Mutations in a nanobody directed at a bacterial HxlR-type protein

The target was a bacterial protein containing an HxlR-type helix-turn-helix domain: MPKKKASPKWRSGCPLNASVEILGDRWSLLIIRDMMLRGFRTYKEFLESYEKIATNILADRLRKLIAHGIITTERDPSDGRKLIYSLTPKGIDLAPVLTEMVLWAAGHEHTDNQALVRQIQKDKEQFLAAVRQRLTETRQTIGNKFRGTTRTSPDVRRVGPALP

The binder began as this nanobody, numbered sequentially along its chain: EVQLVESGGGLVQPGGSLRLSCAASGSTFSLYDMAWYRQAPGKGRELVAGISRFGYTDYADSVKGRFTISRDNAKNTLYLQMNSLRPEDTAVYYCAFGSSAGRSPDSYDYWGQGTLVTVSS

Here is the predicted structure of the unmutated complex.
């Protein structure tokens, strides 16, 4: 018996429709942009979107992105009242999609942030690699944070401080 | 290892201007997100301005329109142009570099020693 999950019931089986049902609102892609390109990871940071997302909309969109496996959330071990959001591998795979949307819009509309557009145009593959590297570093930082708070052995204090 | 050295702080009258610089050594500057933080006496460290490696900028509401962050990857230098300075801008200013930054200071891996800015008549 295969253990594969049954396909979701989309309005149609078209892959573009599936993308629209997941991402086809005014906010989801901007949240992902802010995670990828601005380093945002907390609810309070997402409220600093240039587009001024409202709190009820943000909460709803974060739940939707979690439900579709695009982002995950964990409690900050240093402050249990604070949730930390990160992109999953599925979410990180949206980087080329966002990149093409940026190029398309910059080519057809009056837009800002010429530094971003020039980075992409100069070497798209290098740009995508930089995005993936930053997101990989983010996942490692979160993992180290959680791992380092629960395993203090009293018998190795003499090994010296782990200072940078 | 990345080493960061701030400069450009000093004493200035209200309404005056200062330009802070943060010189980096020991790493590839273009791979980092960067920020300026400040800490006034008796207060916590707060974000002043950030600039991602992708050109996105971020400003605290209290400095928006008065301060400008910029980076020069060829010179390995981060800048903060501070105009229309006010007494409440008095603080030690720190530059910070990180690989997964955002607005939280916990996200930044490297910090300078700080430069003092005093705004007083």
């Amino acid at each position: 018996m295969p253990k594969k999950k049954a396909s979701p019931k989309w309005r149609s089986g078209c892959p573009l429709n599936a993308s629209v049902e997941i991402l086809g609102d005014r906010w989801s892609l901007l949240i992902i942009r802010d995670m990828m390109l601005r380093g945002f990871r907390t609810y309070k940071e997402f409220l600093e979107s240039y587009e001024k997302i409202a709190t009820n909309i943000l909460a709803d969109r974060l739940r939707k992105l979690i439900a579709h496996g695009i982002i995950t959330t964990e409690r900050d071990p240093s402050d249990g009242r604070k949730l930390i959001y990160s992109l999953t591998p599925k979410g990180i795979d949206l980087a080329p999609v966002l990149t093409e949307m940026v190029l398309w819009a910059a080519g057809h509309e009056h837009t800002d942030n010429q530094a971003l557009v020039r980075q992409i145009q100069k070497d798209k593959e290098q740009f995508l690699a930089a995005v993936r590297q930053r997101l990989t570093e983010t996942r490692q930082t979160i993992g180290n944070k959680f791992r380092g708070t629960t395993r203090t052995s009293p018998d190795v204090r003499r090994v010296g401080p782990a200072l940078p | 290892e990345v080493q960061l050295v701030e400069s450009g702080g000093g004493l200035v009258q209200p309404g005056g201007s200062l330009r802070l610089s943060c010189a980096a050594s020991g790493s590839t500057f273009s791979l980092y997100d960067m920020a300026w933080y400040r800490q006034a006496p008796g207060k916590g460290r707060e974000l002043v301005a950030g600039i991602s490696r992708f050109g996105y900028t971020d400003y605290a509401d209290s400095v928006k329109g008065r301060f400008t962050i910029s980076r020069d990857n060829a010179k390995n230098t981060l800048y903060l142009q501070m105009n229309s300075l006010r007494p409440e801008d008095t603080a030690v200013y720190y530059c910070a570099f990180g690989s997964s930054a955002g607005r939280s200071p916990d996200s930044y891996d490297y910090w300078g020693q700080g430069t003092l800015v005093t705004v007083s008549s």

The target site combined helical hydrophobic residues (Leu37, Leu116, Phe127, Ala130, Val131), charged residues (Arg38, Glu45, Glu48, Arg134) and loop residues such as Phe40 and Tyr50. All structures and binding outcomes described here came from a structure prediction model, and none was measured. Each variant was made from, and compared with, the running best, initially the starting design. Mutated residues always belong to the binder.

With Arg53Phe engineered into CDR2, the target was predicted to find the nanobody a far looser partner. Arg53 had lain against target Arg134 despite their like charges. Phenylalanine removed that repulsion, but the model could not place the variant reliably, perhaps because a rigid ring fitted poorly there.

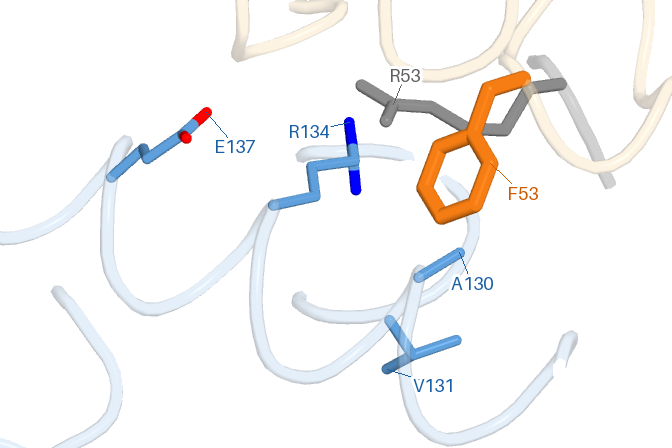
Arg53Phe near target Ala130, Val131 and Arg134, with the old side chain gray, the new one orange and target residues blue. Dashes in these pictures mark polar contacts in a single prediction; the discussion ignores those that don't recur across predictions.

The Tyr56Ser variant was predicted to bind far less tightly than the running best. In CDR2, Tyr56 had rested on target Arg33, Leu37, Arg38, Tyr50 and Leu116. Serine was probably too small to cover this surface, and no dependable complex emerged.

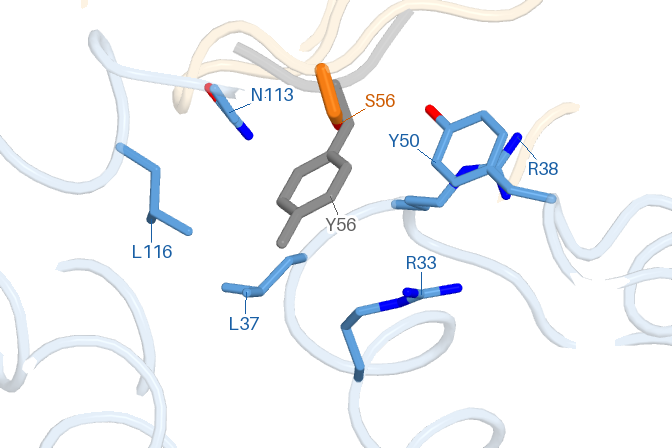
Tyr56Ser overlaid on the earlier pose, with target Leu37, Arg38 and Tyr50.

Predicted binding after Tyr56Trp was far weaker, and the nanobody's position was again uncertain. Tryptophan preserved aromatic character, so its larger ring may simply have exceeded the space that tyrosine had occupied.

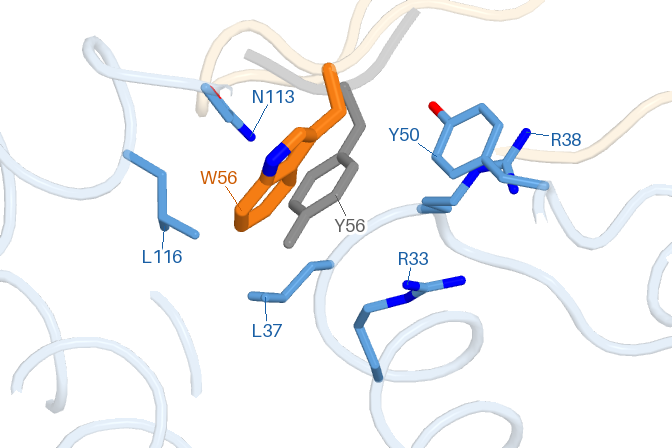
Tyr56Trp overlaid on the earlier pose, with target Leu37, Arg38 and Leu116.

Given Arg53Thr and Tyr56Leu together, the nanobody was predicted to be a tighter partner, and this variant became the running best. In a shifted pose, Thr53 replaced the like-charge pairing with a hydrogen bond to target Arg134. Leu56 kept tyrosine's contacts with target Leu37, Arg38 and Tyr50, though not Arg33 or Leu116. Charge relief and a compact hydrophobic fit were both plausible contributors, but neither mutation was tested alone.

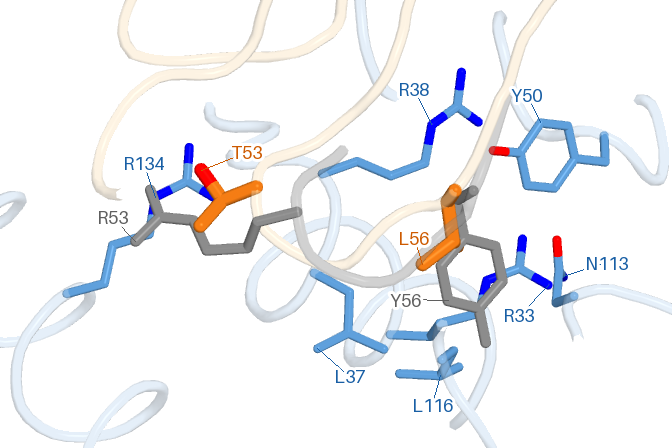
Arg53Thr and Tyr56Leu with target Leu37, Arg38, Tyr50 and Arg134.

The Gly102Gln variant, altered in CDR3, was modelled as binding far less tightly than the running best. Gly102 had only grazed target Phe40 and Glu48, and the variant found no settled placement. The loop may have needed glycine's small size or backbone freedom.

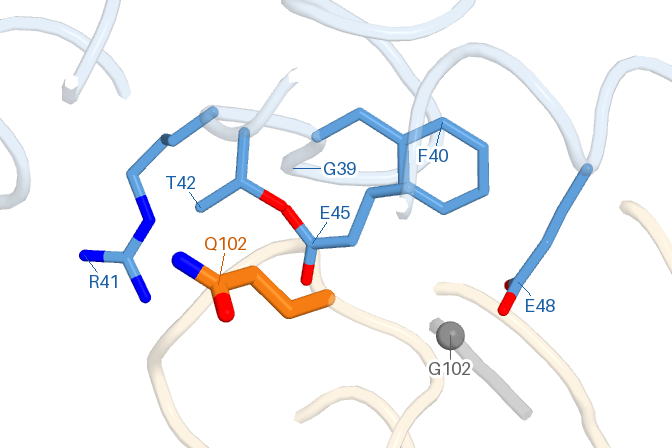
Gly102Gln overlaid on the earlier pose, with target Phe40, Glu45 and Glu48.

Binding after Ser99Glu, Ser100Tyr and Ala101Tyr was predicted to be far weaker. In this stretch of CDR3, the Ser99 backbone had hydrogen-bonded to target Arg134, Ser100 to Glu45, and the Ala101 backbone to that of Arg38. Larger side chains may have crowded this close approach, but the resulting complex was too uncertain to single out a cause.

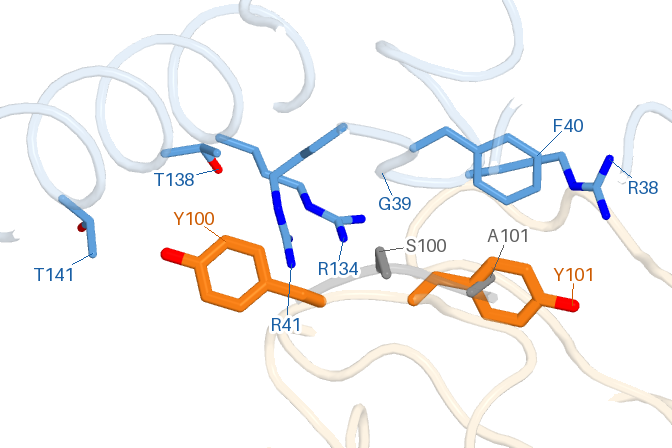
Ser100Tyr and Ala101Tyr near target Arg38, Gly39 and Phe40.

With Thr53Met, the target was expected to find the nanobody a tighter partner, and the mutation was carried forward. Threonine's hydrogen bond gave way to methionine lying against target Arg134, while the pose moved and binder Phe54 lost contact with that arginine. A flexible, uncharged side chain probably suited the hydrocarbon portion of Arg134.

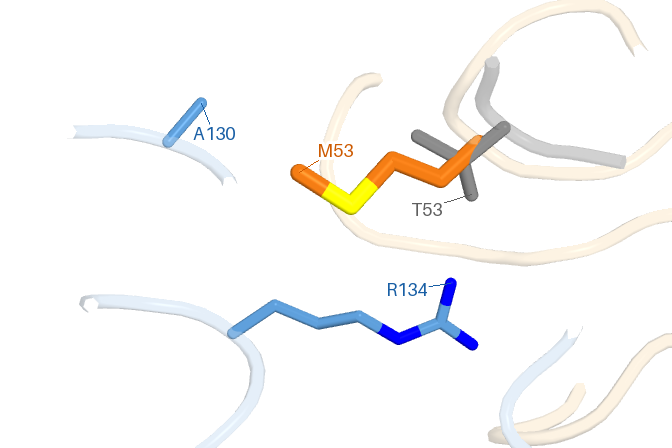
Thr53Met beside target Ala130 and Arg134.

The Phe54Ile variant was predicted to bind far less tightly than the running best. Phe54, in CDR2, had nestled among target Leu37, Phe127, Ala130 and Val131. Isoleucine, although hydrophobic, gave no reliable complex, suggesting that this pocket needed the reach or flat shape of the ring.

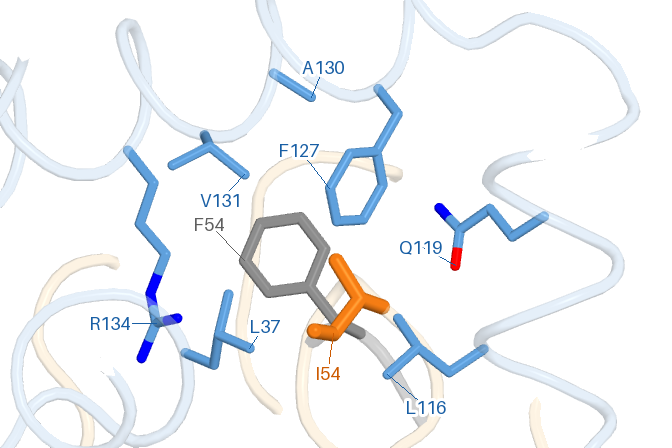
Phe54Ile with target Leu37, Phe127, Ala130 and Val131.

Computed binding after Asp58Ile was weaker. This CDR2 aspartate had formed a salt bridge with target Arg38, whereas isoleucine leaned on target Tyr50 in an altered pose. The hydrophobic contact apparently did not repay the lost charge pair.

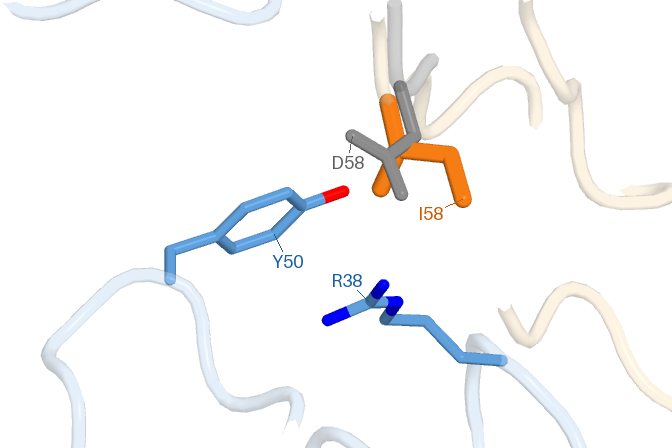
Asp58Ile beside target Arg38 and Tyr50.

Carrying Ser52Gly, Gly102Asn and Ser107Gly, the nanobody was predicted to be a far looser partner, with no well-defined position. Ser52 in CDR2 had hydrogen-bonded to the backbone of target Leu37, and Ser107 in CDR3 to target Glu45. Both hydroxyls were removed along with the glycine at 102, so their separate effects remained unknown.

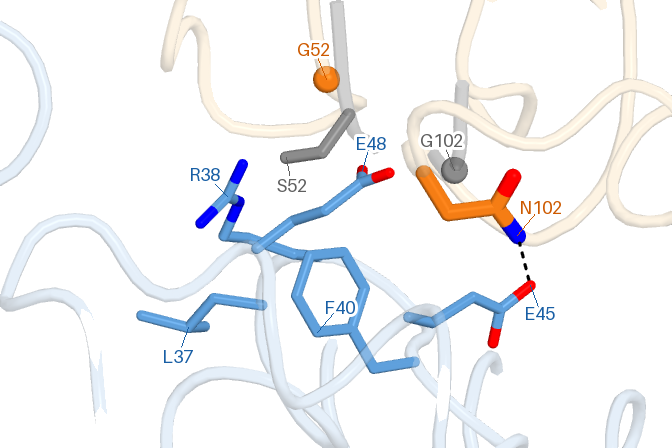
Ser52Gly and Gly102Asn near target Leu37, Phe40 and Glu48.

The Met53Trp variant was modelled as binding far less tightly than the running best. Tryptophan kept the contact with target Arg134, reached Phe127, Ala130 and Val131, and hydrogen-bonded to the Leu37 backbone. As the pose shifted, however, binder Phe54 left Phe127 and Ala130 for Leu116, and binder Ser52 lost its bond to Leu37. Tryptophan seemed to compete for the Phe54 pocket, a cost that new contacts, including those of binder Leu31, did not offset.

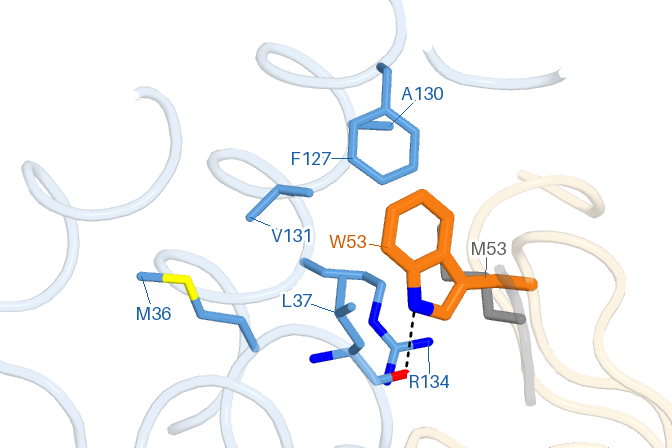
Met53Trp with target Leu37, Phe127, Val131 and Arg134.

Predicted binding after Phe54Ser, Gly102Trp and Arg103Asn was far weaker, and the model could not settle on a complex. The variant gave up the pocket-filling ring, the CDR3 glycine and an arginine that had lain against target Glu48 and bonded to it through its backbone. Any of these losses might have been responsible.

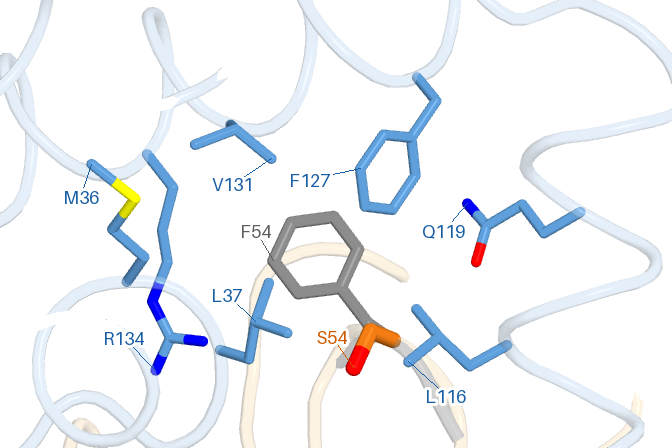
Phe54Ser overlaid on the earlier pose, with target Leu37, Phe127 and Val131.

With Phe54Gln, the target was expected to find the nanobody a far looser partner. No trustworthy placement was obtained, and a polar amide was presumably a poor substitute for a ring among hydrophobic target side chains.

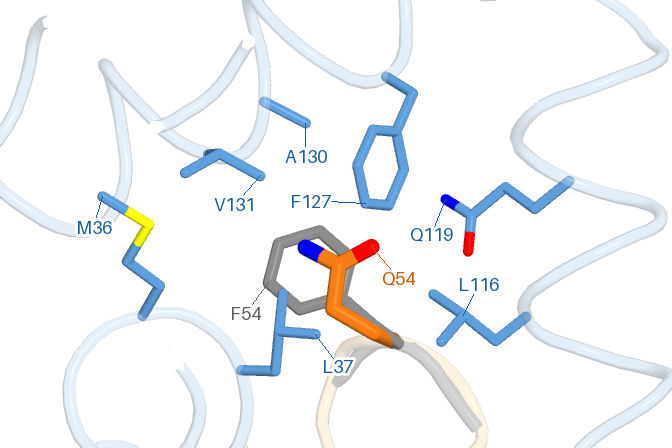
Phe54Gln overlaid on the earlier pose, with target Leu37, Phe127 and Ala130.

The Phe54Gly variant was predicted to bind far less tightly than the running best, and its position was likewise unresolved. Glycine offered nothing to fill the pocket, strengthening the inference that the ring anchored CDR2.

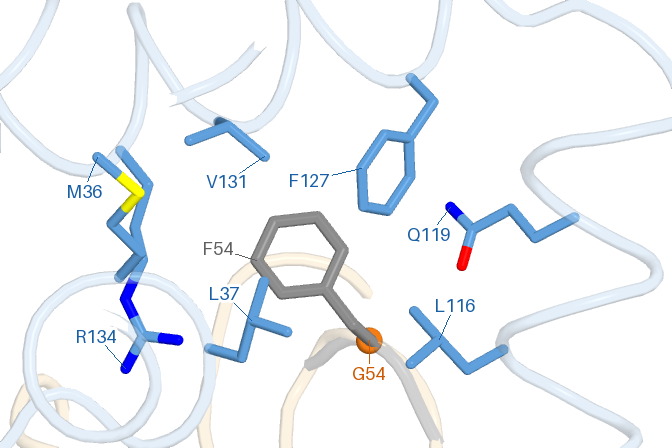
Phe54Gly overlaid on the earlier pose, with target Leu37, Phe127 and Val131.

Computed binding after Leu31Ser, Ser99His and Tyr110His was stronger, making this variant the running best. With the pose adjusted, Ser31 in CDR1 brushed target Arg134, where leucine had made no lasting contact. His99 lost serine's backbone hydrogen bond to Arg134 and only skimmed it and target Gly39. Position 110 in CDR3 made no persistent contact before or after. These contacts did not explain the gain, and no single mutation could be credited.

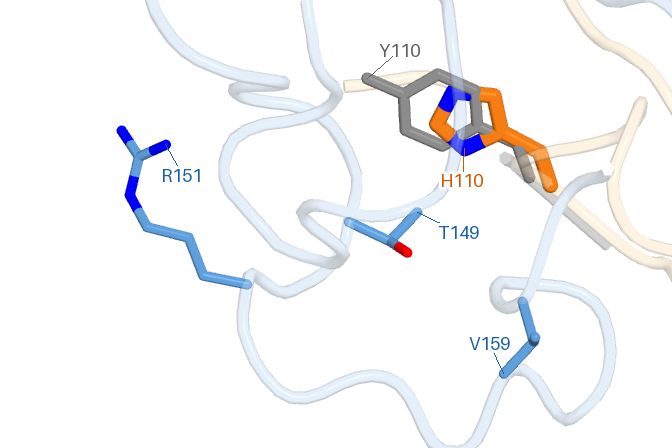
Tyr110His with target Thr149, Arg151 and Val159.

Given Met53Arg, Ser104Gly and Pro105Gly, the nanobody was predicted to be a far looser partner and could not be placed with confidence. Arginine restored a positive charge where methionine had met target Arg134. Ser104 had lightly touched target Glu48 and Pro105 had made no stable contact, but paired glycines may also have slackened CDR3.

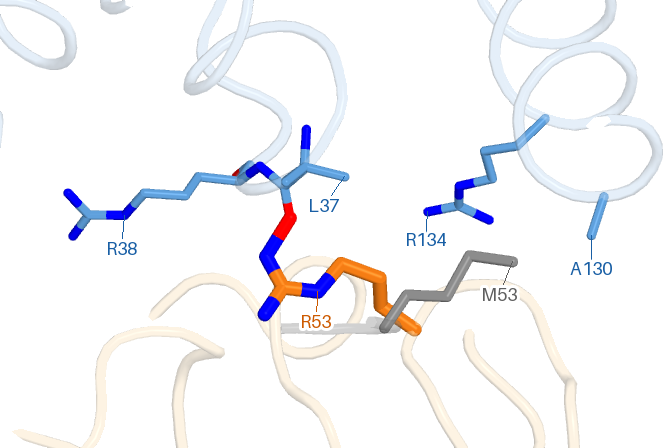
Met53Arg near target Leu37, Ala130 and Arg134.

The variant with Met53Gln, Gly102Leu and Ser104Lys was modelled as binding far less tightly than the running best. Gln53 hydrogen-bonded to target Arg134, Leu102 grazed target Arg38 instead of Phe40 and Glu48, and Lys104 formed a salt bridge with target Glu45. The pose moved, and binder Ser100 lost its hydrogen bond to Glu45. The new polar contacts may not have compensated for replacing methionine and glycine, although the effects were not separated.

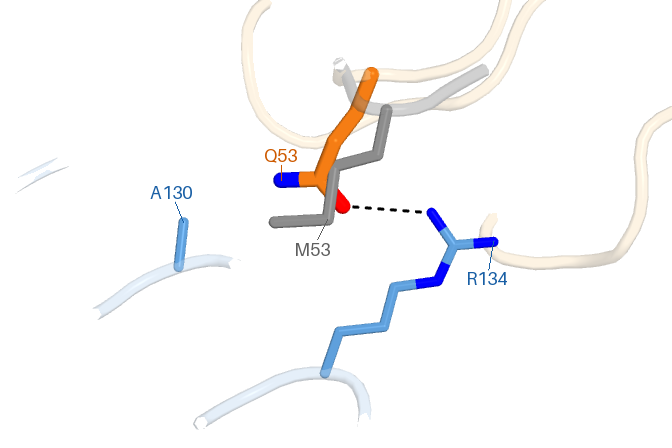
Met53Gln beside target Ala130 and Arg134.

The best design overall carried Leu31Ser, Arg53Met, Tyr56Leu, Ser99His and Tyr110His. It had a confidently modelled interface and was predicted to bind far more tightly than the starting nanobody: EVQLVESGGGLVQPGGSLRLSCAASGSTFSSYDMAWYRQAPGKGRELVAGISMFGLTDYADSVKGRFTISRDNAKNTLYLQMNSLRPEDTAVYYCAFGHSAGRSPDSYDHWGQGTLVTVSS

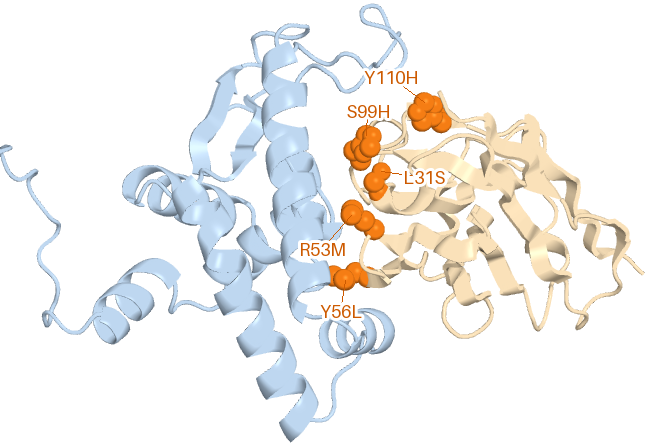
The whole final complex, with the target pale blue, the binder pale orange and side chains differing from the start as orange spheres.

Taken together, the predictions favored an interface centered on binder CDR2. They called for phenylalanine at 54, among target Leu37, Phe127, Ala130 and Val131, and flexible, uncharged methionine at 53, against target Arg134. Position 56 accommodated a medium-sized hydrophobic residue, with leucine finally touching target Leu37, Arg38, Tyr50 and Leu116. Aspartate was preferred at 58, opposite target Arg38. Binder Asp33 also paired with Arg134, and binder Ser52 and Thr57 hydrogen-bonded to Leu37 and Tyr50, although these roles were not tested individually. In CDR3, the favored designs kept Gly102, small residues at 100 and 101, serines at 100 and 107 bonded to target Glu45, and Arg103 against target Glu48. The predictions argued against losing the Phe54 ring, placing an aromatic ring or probably a positive charge at 53, using a very small or very large residue at 56, breaking the Asp58 salt bridge, and adding bulk at positions 100 to 102.